# Mutating a nanobody against a Prevotellaceae phosphoribosyltransferase domain-containing protein

The starting design is a 118-residue nanobody seated against helices and loops of its target, a phosphoribosyltransferase domain-containing protein from Prevotellaceae. All structures here are modelled, and every effect on binding is a prediction rather than a measurement.

Target sequence: MKVMAEYTTIITNWKHLKNGLPYKWIVDYASYNAYGNFKLSAEDWEKRDYIVNFKGNSELTTEIDHQQALKKAISDITTLIKETFSDAANQLTLVCIPASTRANTKRRFEEFSKEVCEKTGMANAYPLISWTTKTNPDDGEEEDEYAFDFEAIKGKDILLFDDIIASGSSVCKFADKLKEEGANVIAAIALGKKL

Starting design: QLQLVESGGGLVQAGGSLRLSCTASGSYLVMGWFRQGPGKEREFVASIVRSDGITYYADSVKGRFTISRDNAKNTLYLQMNSLKSEDTAVYYCAALSYGSGSGVEEHWGKGTRVTVSS

Structure prediction before any mutation:
């Protein structure tokens, strides 16, 4: 309650998710149907490419493309955090929402979270994610599972990060889980918003 | 200049199937199919975005047509099932690419004719 009131004077004119969580993003991710994609501008395509290259798991994304997007994302998100929170950023913990696999989570968030936290003074929650690989007894396929050390985030002021927000349902669900585990989730930020 | 070469058109009975192909000579942002029936304006059929592989369909073909690709051959496919007489058209492969400036360029194939007989 007291912490939320303090941050509401810092976070102004942000949009809100269905659960009331304020959120902000860097680029609009144009979401056209039908022939609308053939009407997108070069700028619209550059914004889409930024998100896809940051994710880095598209078949046609090169390592150079990924590294360029990663460096830009670090710069853009660091700038947003410093412009919003200034010195108060050093009181926050950055939580990047894990991808579905260990490899994708590492590719997207390991260096990103390290660099952003170093530049902003935020605590880094990336080490709180642990992974196991389980073999499906039905077909022998291996699948990654993650666990998050919720005990370590109790009482912490959390800034959530995800690469893209569409409906916002996954971000809301993760934020609500953190709240249930005793964290104070302040806001969410993303590289893109799917329109 | 990006070149688009279609193939696979022909005559087919209603209820039948046909598969169109389009090979691109270079990189693209989005690639897809449009069609123009007799006396009609060109209309969107289906597309795929290069970078993420997400596909889009016109309502009139959803559930009957499937777009896919072979990235090694830089080739786009349109599998057309449960064909109807209203699917009769010249089918054009189309793509966007970045232009030499800061804009985008449209590219069109010559088209391939599909005729669905009743």
């Amino acid at each position: 309650m007291k912490v939320m009131a303090e941050y509401t004077t810092i976070i102004t004119n942000w949009k809100h998710l269905k659960n009331g969580l304020p959120y902000k993003w860097i680029v609009d991710y144009a979401s056209y149907n039908a022939y609308g994609n053939f009407k997108l501008s070069a700028e619209d395509w550059e914004k889409r490419d930024y998100i896809v290259n940051f994710k880095g798991n598209s078949e046609l994304t090169t390592e150079i493309d990924h590294q360029q997007a990663l460096k830009k994302a670090i710069s853009d998100i660091t700038t947003l955090i410093k412009e919003t929170f200034s010195d108060a950023a050093n009181q926050l913990t950055l939580v990047c929402i894990p991808a579905s696999t260990r490899a994708n989570t590492k590719r997207r968030f390991e260096e990103f979270s390290k660099e952003v936290c170093e530049k902003t003074g935020m605590a880094n929650a990336y080490p709180l994610i642990s992974w196991t690989t389980k073999t499906n007894p039905d077909d022998g396929e291996e699948e990654d599972e993650y666990a998050f050390d919720f005990e370590a985030i109790k009482g912490k002021d959390i800034l959530l990060f995800d690469d893209i927000i569409a409906s916002g349902s996954s971000v809301c669900k993760f934020a609500d889980k953190l709240k249930e585990e005793g964290a104070n989730v302040i806001a969410a930020i993303a590289l893109g918003k799917k329109l | 200049q990006l070149q688009l070469v279609e193939s696979g058109g022909g005559l087919v009975q209603a209820g039948g199937s046909l598969r169109l192909s389009c090979t691109a000579s270079g990189s693209y942002l989005v690639m897809g199919w449009f069609r123009q029936g007799p006396g009609k304006e060109r209309e969107f059929v289906a597309s795929i975005v290069r970078s993420d592989g997400i596909t889009y369909y016109a309502d009139s073909v959803k559930g009957r047509f499937t777009i896919s690709r072979d990235n090694a051959k830089n080739t786009l496919y349109l599998q057309m099932n449960s064909l109807k007489s209203e699917d009769t058209a010249v089918y054009y492969c189309a793509a966007l690419s970045y232009g030499s400036g800061s804009g985008v360029e449209e590219h069109w194939g010559k088209g391939t004719r599909v005729t669905v007989s009743s």

Numbering is sequential along each chain, not by an antibody scheme. Binder residues V30, F34, S47, A94 and L96 surround target F38, while binder L29, V30, V49 and Y98 meet target W45. Binder R50, S51 and N71 reach the target loop spanning S58 to L60. Each step mutates the current lead, the best design so far.

## 1. L29Y+V30A

Binder L29 rests on target W45, and V30 on target N37, F38 and W45. In this model, L29Y+V30A appears to leave the nanobody far worse at binding, and the starting design stays. No reliable pose emerges. Enlarging one side chain while shrinking its neighbour may spoil the fit around W45.

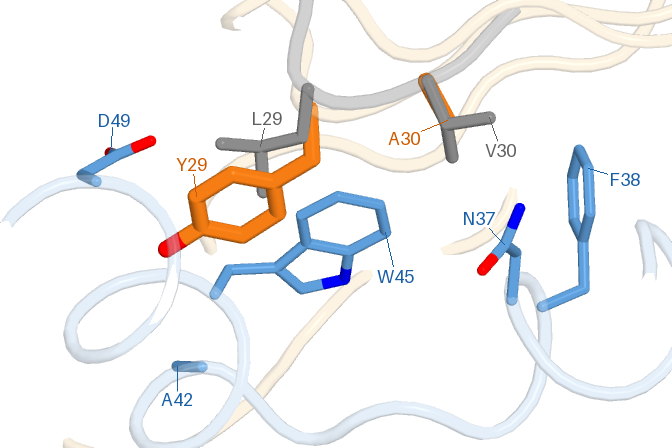
L29Y+V30A near target N37, F38 and W45, with old side chains gray, new ones orange and target residues blue. Throughout, dashed lines are the polar contacts of just the one model drawn; the text counts only contacts that most of the models share.

## 2. V30I+M31D

Binder V30 contacts target N37, F38 and W45, whereas M31 only grazes F38. The predicted consequence of V30I+M31D is much poorer binding, so it is dropped. The variant cannot be placed with confidence. Position 31 probably faces the nanobody's core, where a charge would be costly.

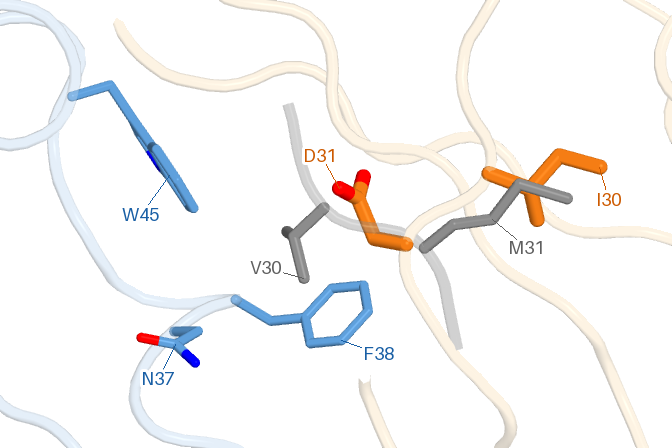
V30I+M31D, overlaid on the earlier pose, beside target N37, F38 and W45.

## 3. S51Y+A94Y

Binder S51 makes a backbone hydrogen bond to target S58, and A94 touches target F38. With S51Y+A94Y, computed binding comes out about equal to that of the current lead, which stays. Both contacts survive, and Y51 adds packing against target D49, V52 and L60, while binder F34 leaves target Y35. Gains and losses may cancel.

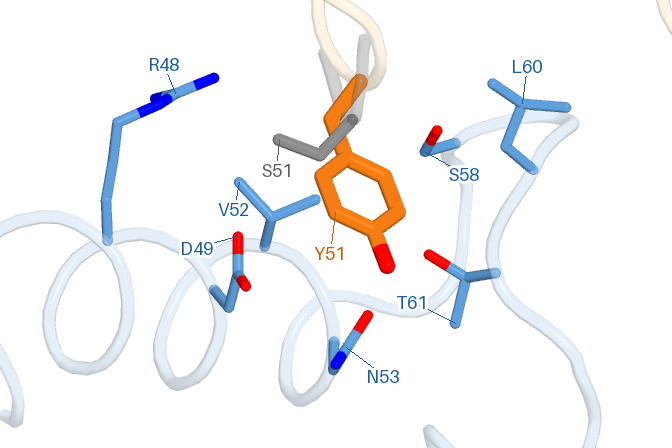
S51Y beside target D49, V52, S58 and L60.

## 4. S47R+Y56R+Y98F

Binder S47 touches target F38, and Y56 skims target Y32, N33, A34 and N37. Binder Y98 lies along target A42, W45 and E46, hydrogen bonding to D49. In brief, the prediction for S47R+Y56R+Y98F is far worse, and it is discarded. No dependable pose is found, though arginine crowding F38 and the missing Y98 hydroxyl are both plausible causes.

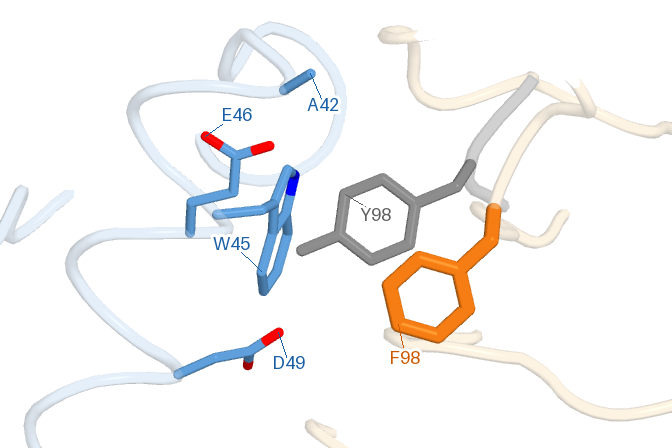
Y98F, overlaid on the earlier pose, beside target A42, W45, E46 and D49.

## 5. S51Y+V104T

Binder S51 has its backbone bond to target S58, and V104 rests on target A42. S51Y+V104T strengthens predicted binding and becomes the current lead. Y51 trades that bond for packing on target D49, V52 and L60, while T104 keeps A42. Binder L96 gains target W45, and Y98 bonds to the backbone of target E46. Burying V52 and L60 probably helps, but similar contacts appear in step 3, suggesting that A94Y carries a cost or V104T a benefit.

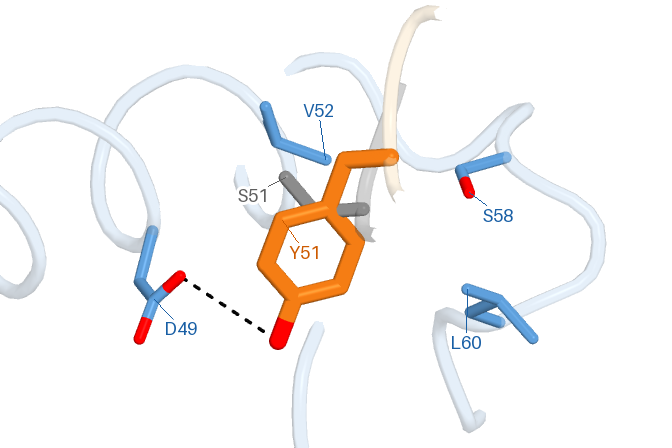
S51Y among target D49, V52, S58 and L60.

## 6. R50D+Y98F

Binder R50 leans on target L60, while Y98 hydrogen bonds to target D49 and the backbone of W45 and E46. The R50D+Y98F variant looks, in the model, like a far worse binder than the current lead and is set aside. D50 still meets L60, and F98 lies along the helix without those bonds. Their loss is a likely cause, though D50 might also repel target E59.

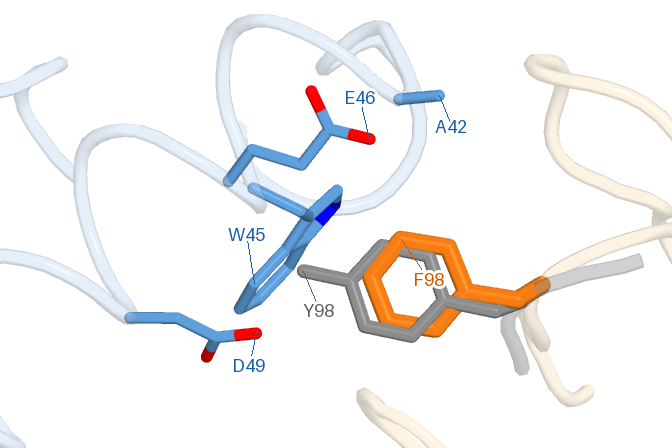
Y98F against target A42, W45, E46 and D49.

## 7. L29I+R50Y+Y51L

Binder L29 touches target W45, R50 touches target L60, and Y51 covers target D49, V52 and L60. In this model, L29I+R50Y+Y51L appears to improve binding, and all three mutations are carried forward. Each keeps its packing partners, L51 restores the backbone bond to target S58, and binder D52 gains target V52, although Y98 loses its bond to target E46. Leucine may fit this patch more neatly, but no mutation is isolated.

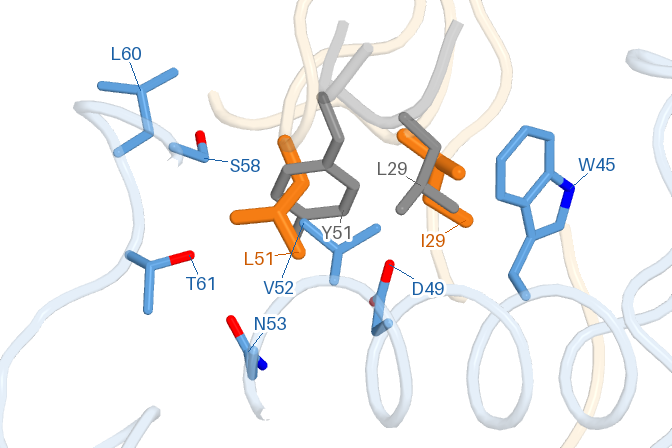
Y51L and L29I with target W45, D49, V52, S58 and L60.

## 8. I29L+D52F

Binder I29 contacts target W45, and binder D52 forms a salt bridge with target R48 while touching target V52. For I29L+D52F, the computed consequence is that binding worsens sharply, so the lead is unchanged. The pose is uncertain. Since earlier leads accommodate L29, suspicion falls on replacing a small, charged aspartate with a bulky ring.

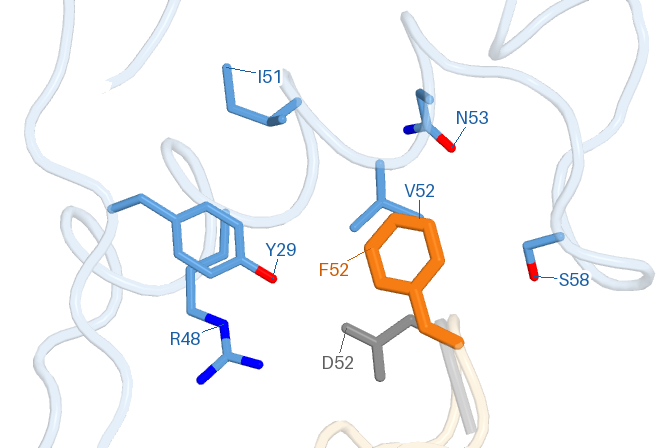
D52F, overlaid on the earlier pose, near target R48, V52 and N53.

## 9. A94K+L96F

Binder A94 and L96 both touch target F38, and L96 also reaches target W45. With A94K+L96F, modelled binding comes out weaker than for the current lead, which is retained. K94 keeps F38 and hydrogen bonds to target N37, but F96 loses W45. The new bond may not repay that loss or the cost of a charge beside F38.

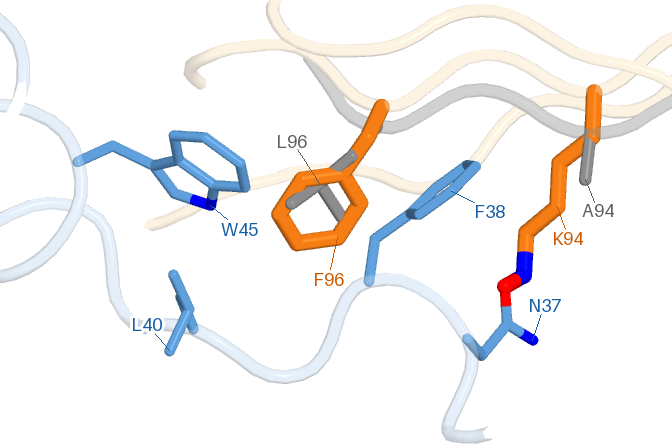
A94K+L96F around target N37, F38 and W45.

## 10. V49F+S102G+T104V

Binder V49 meets target W45, while T104 rests on target A42 and S102 only brushes it. In a word, the prediction for V49F+S102G+T104V is worse, and it is not kept. F49 spreads across target Y32, N37, W45 and R48, with little change at A42. Binder F34, F44 and L51 lose packing on target Y35, A34 and L60 respectively, so the larger ring may displace the binder.

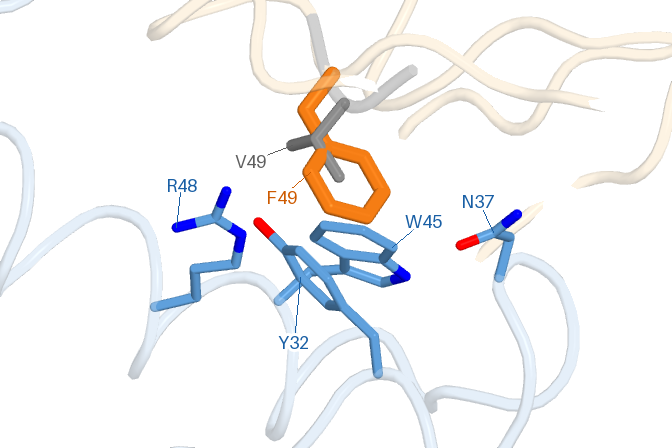
V49F among target Y32, N37, W45 and R48.

## 11. Y50I+Y56Q+Y98V

Binder Y50 touches target L60, and Y56 contacts target Y32, N33 and N37 while bonding to R48. Binder Y98 covers target A42 and W45 and bonds to D49. Y50I+Y56Q+Y98V greatly weakens predicted binding and is rejected. Q56 bonds to the target backbone at Y32 and A34, but I50 scarcely reaches L60, V98 makes no lasting contact, and binder F34 leaves target Y35 and F38. Lost aromatic packing probably dominates.

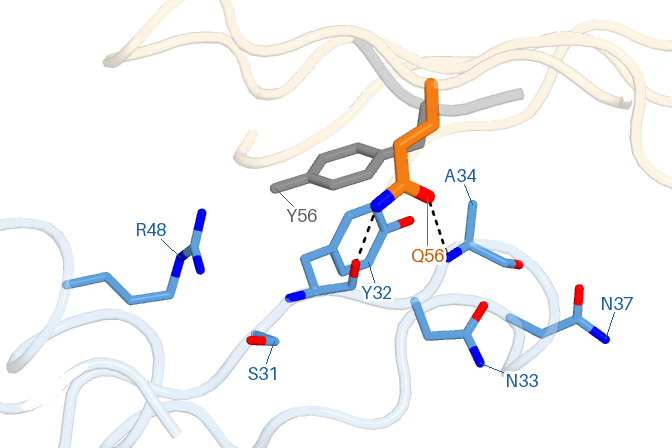
Y56Q near target Y32, A34, N37 and R48.

## 12. S47L+A94L

Binder S47 and A94 are small residues against target F38. The S47L+A94L variant looks like a worse binder than the current lead in the model, and is dropped. Both leucines touch F38 and L47 adds target Y32, while binder F34 loses target Y35. The space around F38 may be too tight for the added bulk.

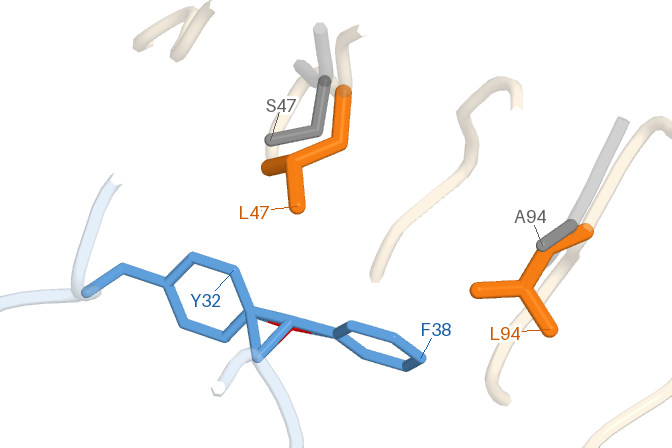
S47L+A94L beside target Y32 and F38.

## 13. Y56E+G99A

Binder Y56 contacts target Y32, N33, N37 and R48, whereas G99 has no stable target partner. In this model, Y56E+G99A appears to leave the nanobody better at binding, making it the current lead. E56 only grazes N33 and N37, A99 stays unengaged, and binder D52 loses its salt bridge to target R48. The contacts do not explain the gain, though alanine might stiffen the loop carrying binder Y98.

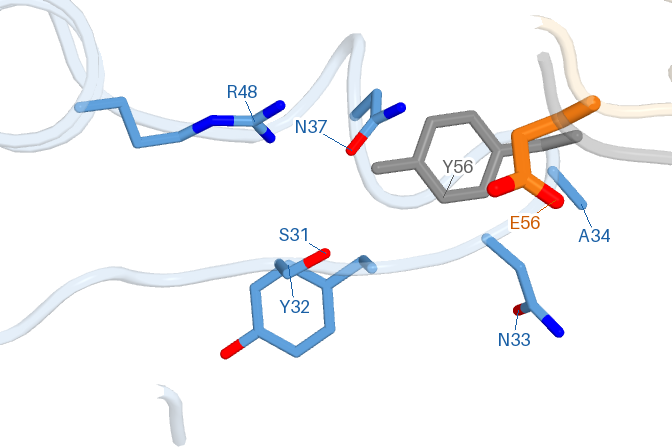
Y56E near target Y32, N33, N37 and R48.

## 14. E56Y+E105Y

Binder E56 skims target N33 and N37, and E105 makes no persistent contact. The expected consequence of E56Y+E105Y is much weaker binding, so the lead stands. Y56 meets target Y32 and A34, and Y105 meets target G36 and F38. The pose shifts, taking binder V30 and F34 off F38 and Y98 off target A42. Y105 may be competing with established packing.

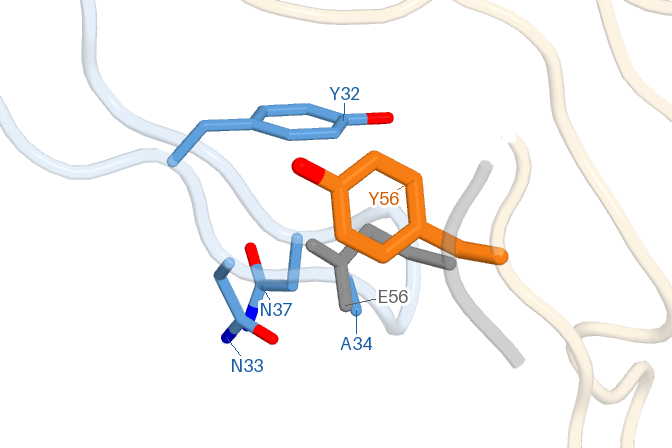
E56Y beside target Y32, N33, A34 and N37.

## 15. V30L+L51V+Y98I

Binder V30 bridges target F38 and W45, L51 engages target D49, V52, S58 and L60, and Y98 holds target A42, W45 and D49. With V30L+L51V+Y98I, predicted binding comes out far weaker than for the current lead, which remains. No trustworthy pose results, perhaps because several anchoring side chains change shape at once.

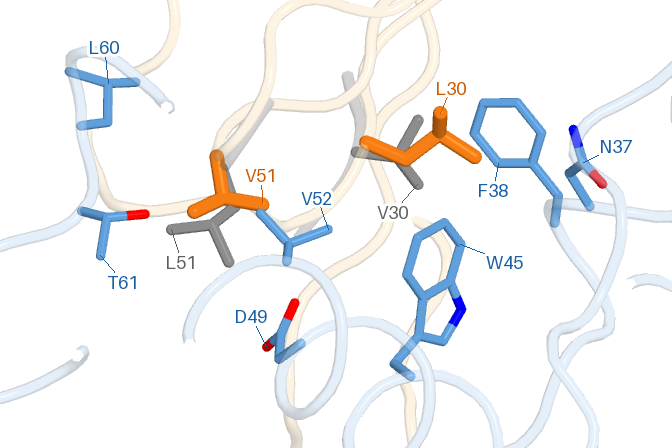
L51V and V30L with target F38, W45, V52 and L60.

## 16. V30F+S47V+L96W

Binder V30 and L96 each span target F38 and W45, while S47 now only brushes F38. Summed up briefly, V30F+S47V+L96W is far worse in the model, and is discarded. F30 keeps both rings and adds target N37, and V47 meets target Y32, but W96 loses W45 and binder F44 leaves target Y35. Overfilling around F38 is a likely reason.

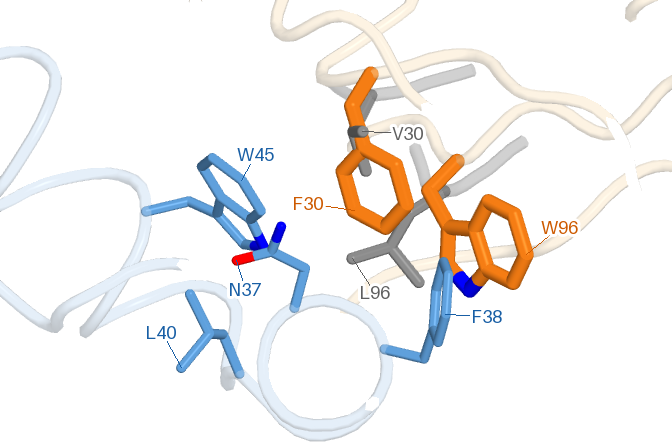
V30F and L96W around target N37, F38 and W45.

## 17. A95V+Y98I+T104A

Binder A95 grazes target F38, Y98 engages target A42, W45 and D49, and T104 touches A42. A95V+Y98I+T104A severely weakens computed binding and is not adopted. V95 remains marginal, while I98 and A104 hardly reach A42. Losing hold of this target helix probably accounts for the decline.

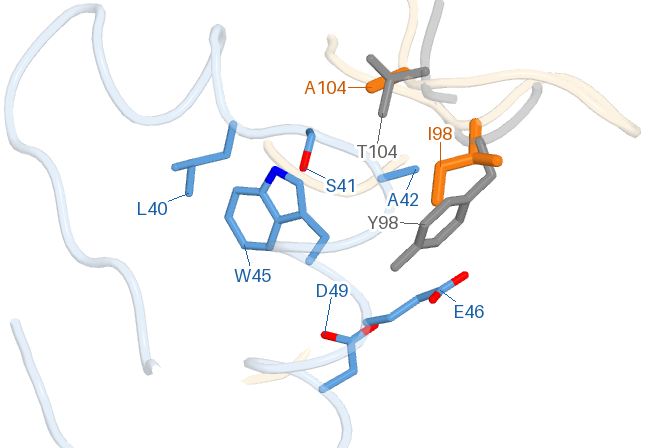
Y98I and T104A near target L40, A42, W45 and D49.

## The final design and what the target favors

The best design is that of step 13, predicted to bind far better than the start. It carries L29I+R50Y+S51L+Y56E+G99A+V104T.

Final design: QLQLVESGGGLVQAGGSLRLSCTASGSYIVMGWFRQGPGKEREFVASIVYLDGITEYADSVKGRFTISRDNAKNTLYLQMNSLKSEDTAVYYCAALSYASGSGTEEHWGKGTRVTVSS

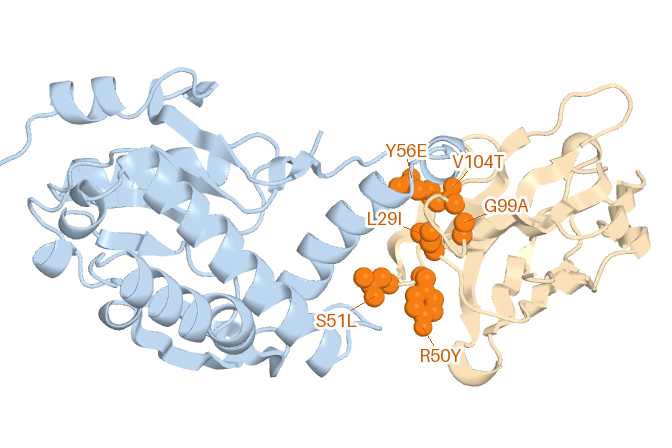
The final complex, with the target pale blue, the binder pale orange and side chains differing from the start as orange spheres.

The predictions favor a close, nonpolar fit around target F38 and W45, supplied by binder I29, V30, F34, V49, A94 and L96, with F44 on neighbouring target A34 and Y35. They also favor tyrosine at binder position 98, whose ring covers target A42 and W45 while its hydroxyl can bond to D49, and they accommodate T104 alongside. Every variant replacing V30 or Y98 fares far worse in the model, although each carries other mutations.

Around target V52 and L60, the favored binder offers an aromatic Y50, an aliphatic L51 and a small, polar D52, with R69 and N71 as polar partners for target E59. Binder E56 and A99 are favored as a pair, despite little direct contact.

The predictions argue against added bulk at binder positions 30, 47, 49 and 96, new charges near target F38, and a ring at binder position 52. Extra contacts tend not to help when they disturb the packing on target F38 and W45.